The starting design is a nanobody (VHH) set mainly against the β-strands of its target, the type I-E CRISPR-associated protein Cas6/Cse3/CasE from Pseudomonadota.

Target sequence: MKEFSIKKPASIKGYPIHRMVAALTNGAPHLWRDNGDTLTIRTAAPLDAQGLVLPEVPAGELRLFSLRACVASKVRGRHIYPPRGDHAARQAWLGKQGLRHGFEVVAVHCTSDIARVSDQSGRNFTLDATDFTGVLKVTDATAFQAALRAGVGSTGKAFGFSLLSI

Starting nanobody: QVQLQESGGGLVQAGGSLRLSCAASGTTISNYHNGWYRQAPGKEREFVATILRDGITIYADSVKGRFTISRDNAKNTVYLQMNSLKPEDTAVYYCAVIRVGGNSRFYWGQGTQVTVSS

Residues are numbered sequentially along each chain, not by an antibody scheme. Every structure and every verdict on binding here comes from calculation, not from experiment.

Target Leu64 meets binder His33 of CDR1 and Ile98 of CDR3, and its backbone forms a hydrogen bond with binder Ser104. Also in CDR3, Phe106 lies against target Leu62 and Arg63. From CDR2, Leu52, Ile56 and Ile58 cover target Thr133, His109 and Ala107. The framework takes part too: Tyr37 touches target Leu62, Phe47 rests on target Val106, Ala107 and Val135, and Glu44 forms a salt bridge with target Lys137.

Each trial makes one mutation in the best binder so far, called the reference, and is compared with it.

## Trial 1: G102P

What does G102P do in CDR3, where the glycine only grazes target Ile166? Predicted affinity is about unchanged, and the starting design remains the reference. The proline lies against target Glu3 and Leu52, but these contacts bring no evident net benefit in this setting.

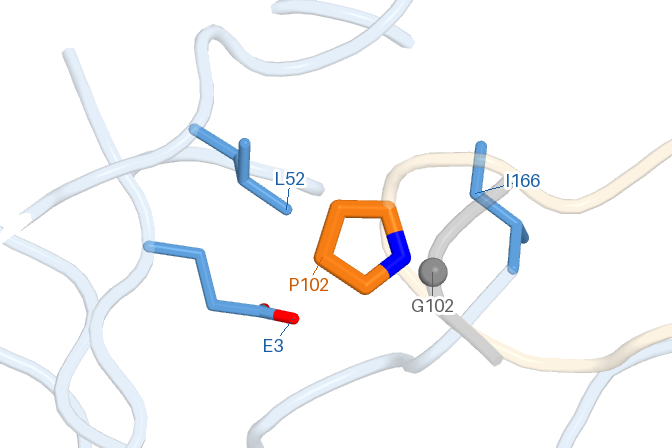
G102P, with the old residue in gray, the new one in orange, and target Glu3, Leu52 and Ile166 in blue. In every panel, a dashed line is a polar contact in that particular model; only those that persist from model to model count as bonds in the text.

## Trial 2: V100I

Binder Val100, in CDR3, has no stable contact with the target, so what comes of adding a carbon with V100I? The result is a large predicted gain, and this design becomes the reference. Ile100 nestles among target Leu64, Phe65, Ser165 and Ile166, while binder Gly101 gains a backbone-to-backbone hydrogen bond with target Ile166. The longer side chain probably reaches a largely nonpolar patch and settles the loop against it.

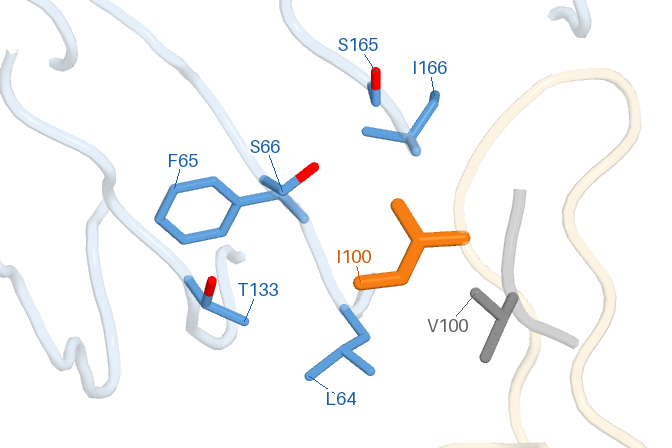
V100I, with the old binder laid onto the new pose, beside target Leu64, Phe65, Ser66, Thr133, Ser165 and Ile166.

## Trial 3: I58D

How does I58D fare in CDR2, where the isoleucine rests on target Ala107 and His109? It is predicted to be very harmful and is dropped. The binder can no longer be placed reliably, so there are no new contacts to interpret. A likely cause is the cost of stripping water from a charged group where a hydrocarbon used to fit.

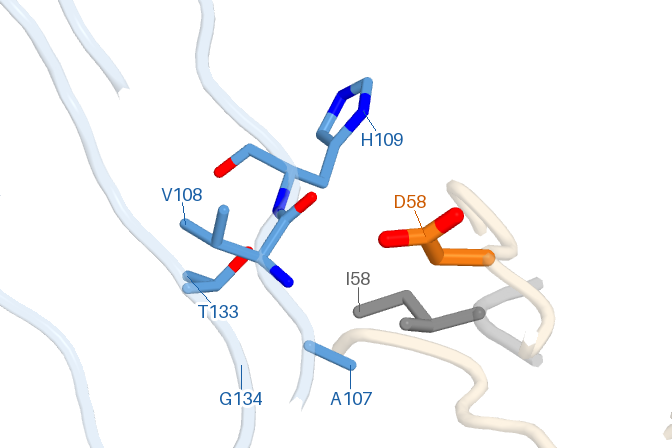
I58D with target Ala107, Val108, His109, Thr133 and Gly134.

## Trial 4: I56E

Nearby in CDR2, Ile56 leans on target His109; what happens with I56E? Predicted affinity decreases, so the isoleucine stays. The glutamate only brushes the histidine. An acid can pair with a protonated histidine, but this ring seems to serve better as a surface for nonpolar packing.

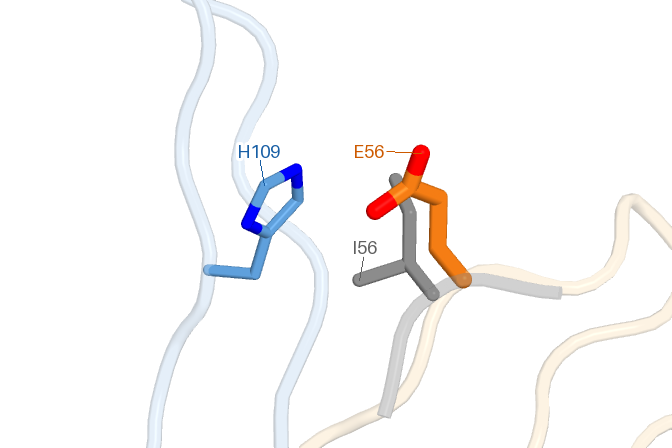
I56E beside target His109.

## Trial 5: H33F

Binder His33 sits against target Leu64, so how does H33F, an exchange of rings in CDR1, turn out? The calculation strongly disfavors it, and the reference stands. No dependable binding arrangement emerges. Phenylalanine is ordinarily a good partner for leucine, so the histidine's smaller size or polar nitrogens may matter, though the contacts do not show why.

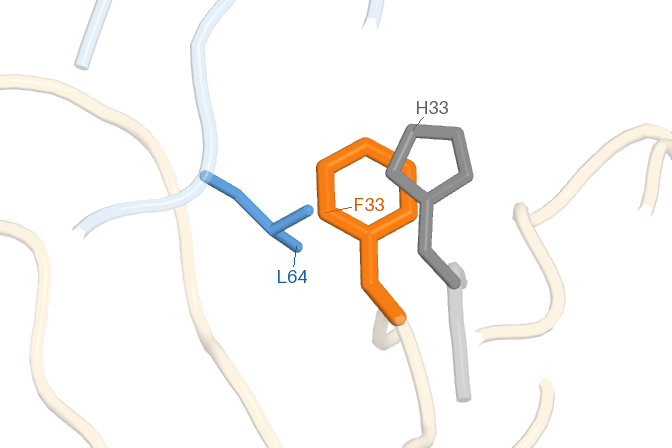
H33F beside target Leu64.

## Trial 6: L52I

What is the effect of L52I in CDR2, where the leucine touches target Thr133? It is computed to be unfavorable and is not kept. Isoleucine touches the same threonine, so the contacts do not explain the difference. Branching closer to the backbone may fit less comfortably here.

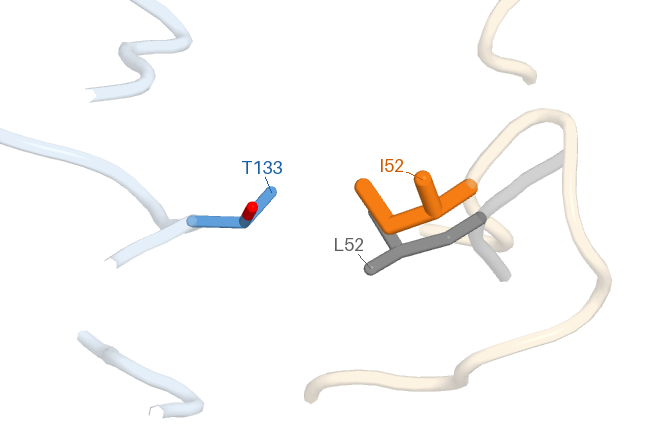
L52I beside target Thr133.

## Trial 7: I58V

What if I58V shortens the CDR2 side chain that covers target Ala107 and His109? A large predicted loss follows, and binder Ile58 is retained. Valine still meets target Ala107 but trades His109 for Val108. Together with the aspartate result, this suggests that the position needs reach as well as nonpolar character.

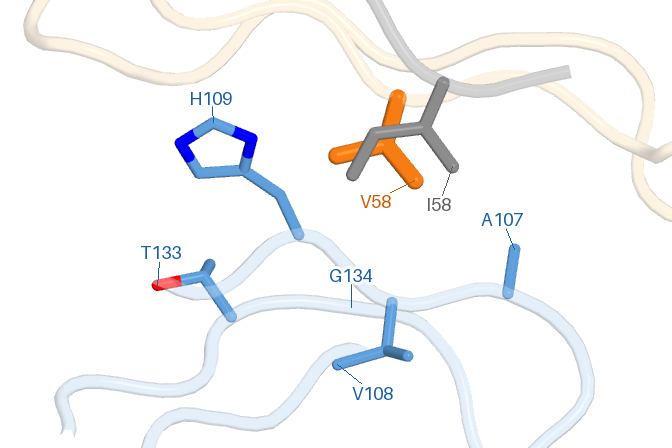
I58V with target Ala107, Val108, His109, Thr133 and Gly134.

## Trial 8: L52N

Binder Leu52 lies against a polar residue, target Thr133, so how is the amide of L52N received? Predicted affinity decreases sharply, and the mutation is discarded. The modelled placement of the binder becomes uncertain. Threonine offers a methyl group as well as a hydroxyl, and the contact here probably relies on a close nonpolar fit.

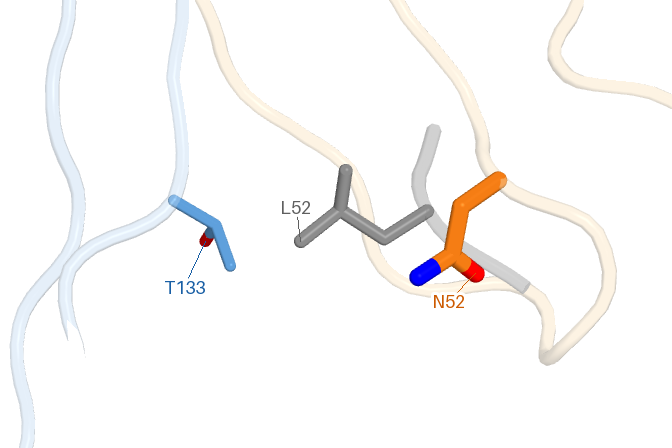
L52N beside target Thr133.

## Trial 9: T50M

In CDR2, Thr50 hardly reaches target Leu64; what does the longer side chain of T50M bring? It is computed to be highly unfavorable, so the threonine remains. Methionine reaches target Leu64 and Gly134, but binder Phe106 loses its contact with target Arg63. The added length may nudge the surfaces out of alignment, making contacts in one place at the expense of another.

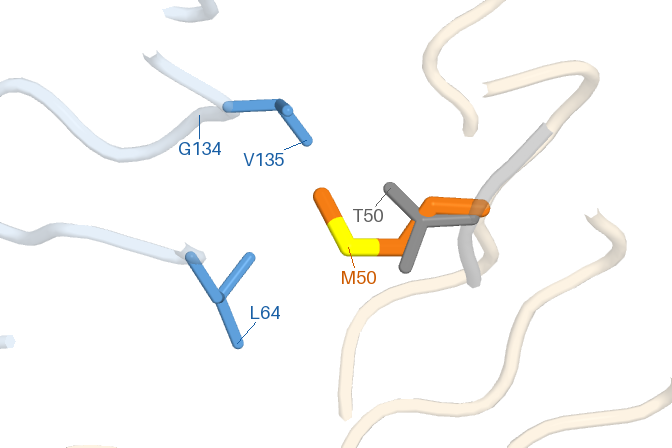
T50M with target Leu64, Gly134 and Val135.

## Trial 10: I100Y

What does I100Y do in CDR3, where the isoleucine sits among target Leu64, Phe65, Ser165 and Ile166? The predicted loss is large, and the reference is unchanged. Tyrosine keeps target Ser165 and Ile166 but gives up Leu64 and Phe65, and the backbone hydrogen bond from binder Gly101 disappears. The ring is probably too bulky to seat where isoleucine does.

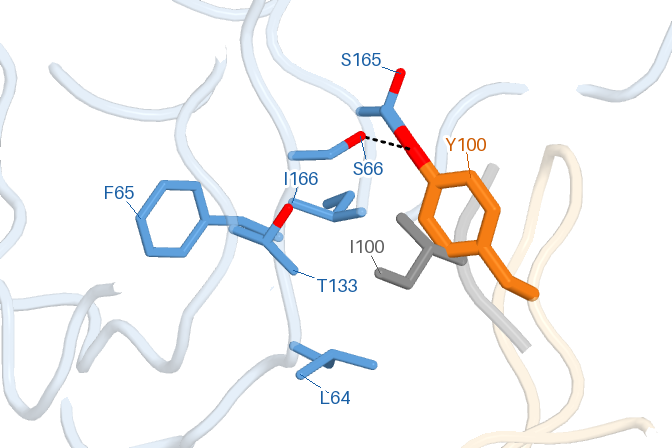
I100Y with target Leu64, Phe65, Ser66, Thr133, Ser165 and Ile166.

## Trial 11: L52W

How does the interface respond when L52W enlarges the CDR2 residue resting on target Thr133? The mutation is strongly disfavored by the calculation and is set aside. Tryptophan contacts target Gly134 in place of Thr133. Its broad ring system likely cannot occupy the leucine's space and forces a different fit.

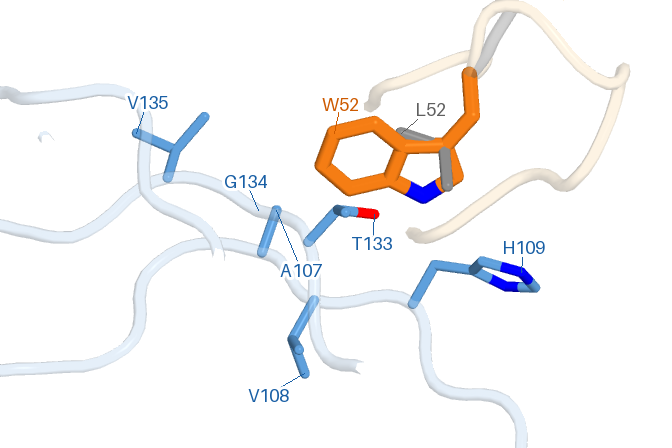
L52W, with the old binder laid onto the new pose, beside target Ala107, Val108, His109, Thr133, Gly134 and Val135.

## Trial 12: I100G

Binder Ile100 touches target Leu64, Phe65, Ser165 and Ile166; what follows from making this spot small and flexible with I100G? Predicted affinity decreases steeply, so isoleucine stays. Glycine makes no lasting contact, and binder Gly101 loses its hydrogen bond to target Ile166. Farther away, binder Phe47 leaves target Val135, while binder Ile58 picks up target Val108. These distant shifts suggest that Ile100 helps position the whole nanobody.

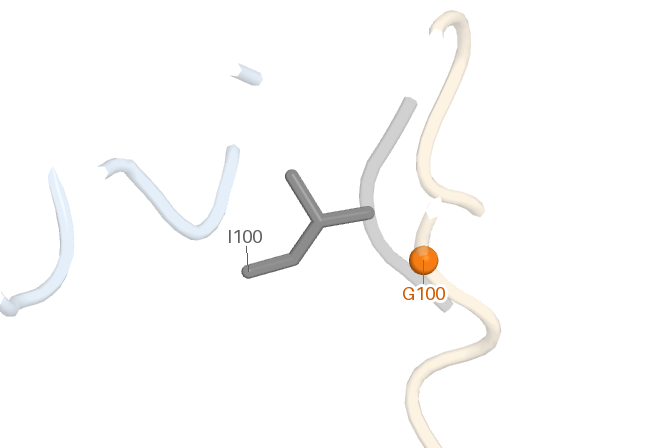
I100G, with the old binder laid onto the new pose and no target residue near enough to draw.

## Trial 13: G101S

The backbone of binder Gly101 is hydrogen-bonded to that of target Ile166, so what does G101S change in CDR3? It is predicted to be harmful and is not adopted. The serine loses that bond and finds no steady partner. In this version of the loop, the bonding geometry may be easier for glycine to reach.

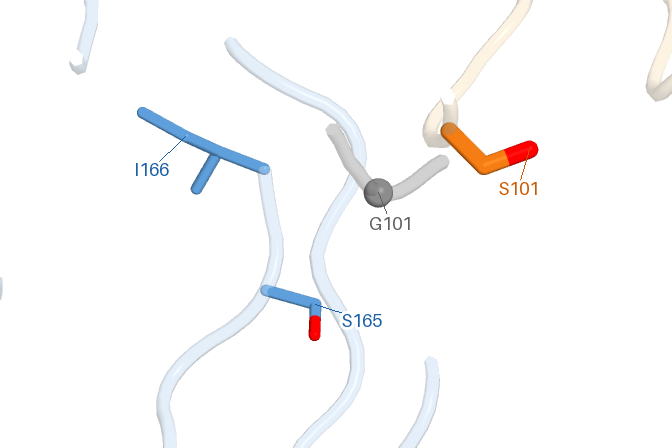
G101S with target Ser165 and Ile166.

## Trial 14: G102P

In the current reference, the backbone of binder Gly102 forms a hydrogen bond with target Glu3; how does G102P fare here? Predicted affinity increases, and the proline joins the reference. It rests against target Glu3 and Leu52, just as in trial 1, where it made no clear difference. Only V100I separates the two backgrounds, so stiffening the loop plausibly pays once Ile100 anchors it.

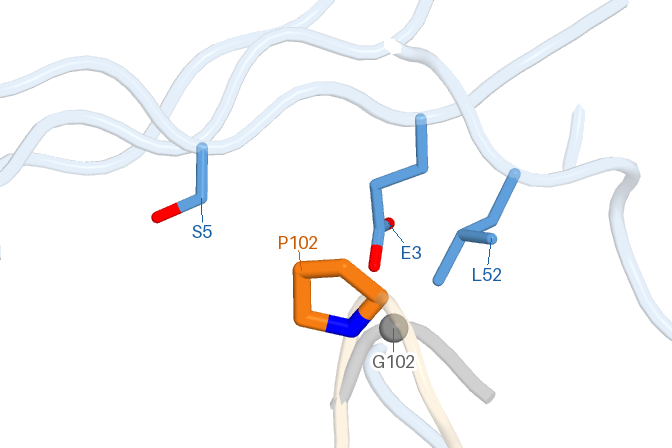
G102P with target Glu3, Ser5 and Leu52.

## Trial 15: F106Y

What comes of F106Y, which adds a hydroxyl to the CDR3 ring lying along target Arg63? The calculation favors it, making this design the new reference. Tyrosine keeps the arginine contact and adds a hydrogen bond to the backbone of target Leu64. Meanwhile, binder Ile100 gains target Ser66 and loses Ser165. The benefit probably comes from satisfying a backbone polar group while preserving the ring's packing.

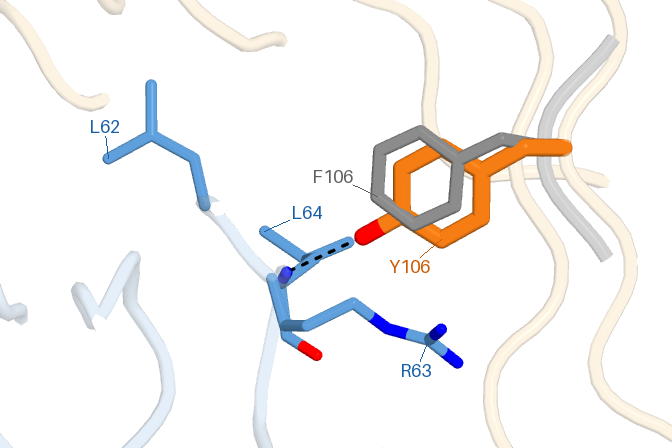
F106Y with target Leu62, Arg63 and Leu64.

## Trial 16: T50I

Binder Thr50 still makes only glancing contact with target Leu64, so what does T50I do? It is predicted to be harmless but offers no clear gain, and the reference keeps threonine. Isoleucine makes fuller contact with the target leucine. Being β-branched like threonine, it may fit where the longer methionine did not, although methionine was tried in an earlier reference.

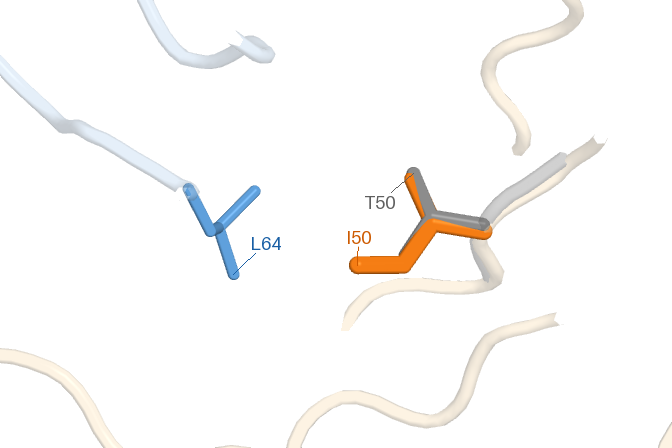
T50I beside target Leu64.

## Trial 17: G101S

With binder Pro102 and Tyr106 in place, and Gly101 still bonded to the backbone of target Ile166, what is the effect of G101S? Predicted affinity stays about level, and glycine is retained. This time serine preserves the backbone bond and adds hydrogen bonds to target Glu3 and the Ile166 backbone, while binder Ile100 loses target Phe65. These changes may cancel. The neighboring proline could explain the new tolerance, but no trial separates its role from that of Tyr106.

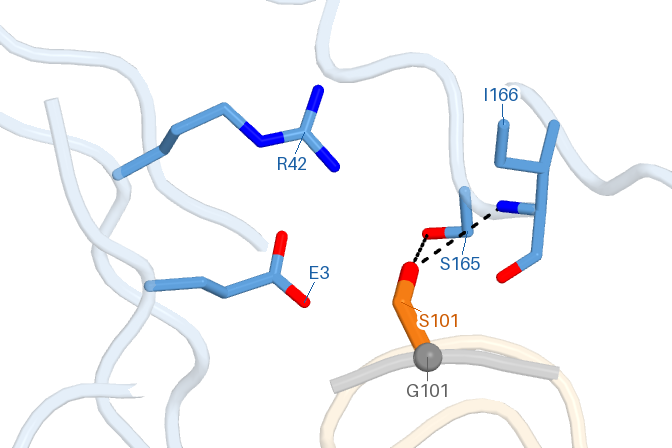
G101S with target Glu3, Arg42, Ser165 and Ile166.

## The resulting design

The best design overall carries V100I, G102P and F106Y, all in CDR3. It shows a large predicted gain over the start, and its interface is modelled with confidence.

Final nanobody: QVQLQESGGGLVQAGGSLRLSCAASGTTISNYHNGWYRQAPGKEREFVATILRDGITIYADSVKGRFTISRDNAKNTVYLQMNSLKPEDTAVYYCAVIRIGPNSRYYWGQGTQVTVSS

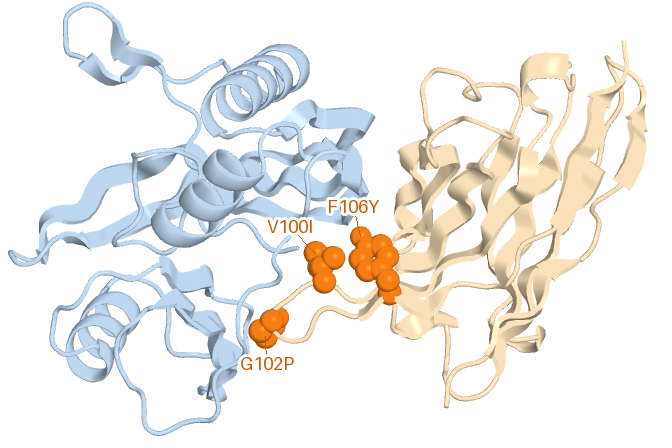
The whole final complex, with the target in pale blue, the binder in pale orange, and the side chains from V100I, G102P and F106Y as orange spheres.

## What this target wants

The predictions favor a CDR3 anchored by a medium-sized aliphatic side chain at position 100. In the final design, isoleucine there meets target Leu64, Phe65, Ser66 and Ile166, whereas valine, glycine and tyrosine all do far worse. With that anchor, the calculation prefers proline at binder position 102, against target Glu3, and a residue at 101 that keeps the backbone bond to target Ile166. Glycine does so in both backgrounds where serine is tried, serine in only one. At binder position 106, tyrosine is favored, combining contact with target Arg63 and a hydrogen bond to the Leu64 backbone.

In CDR2, the predictions favor nonpolar side chains of particular shapes: Leu52 against target Thr133, and Ile56 and Ile58 over the patch formed by target Ala107 and His109. Binder His33 is preferred to phenylalanine beside target Leu64, and position 50 accepts threonine or isoleucine. Binder Tyr37, Glu44, Phe47 and Ile98 have the same partners at the end as at the start, but no mutation tests their importance.

The calculations argue against acids at binder positions 56 and 58, valine at 58, methionine at 50, and isoleucine, asparagine or tryptophan at 52. Against this target, predicted affinity appears to depend more on exact fit than on added bulk or extra contacts.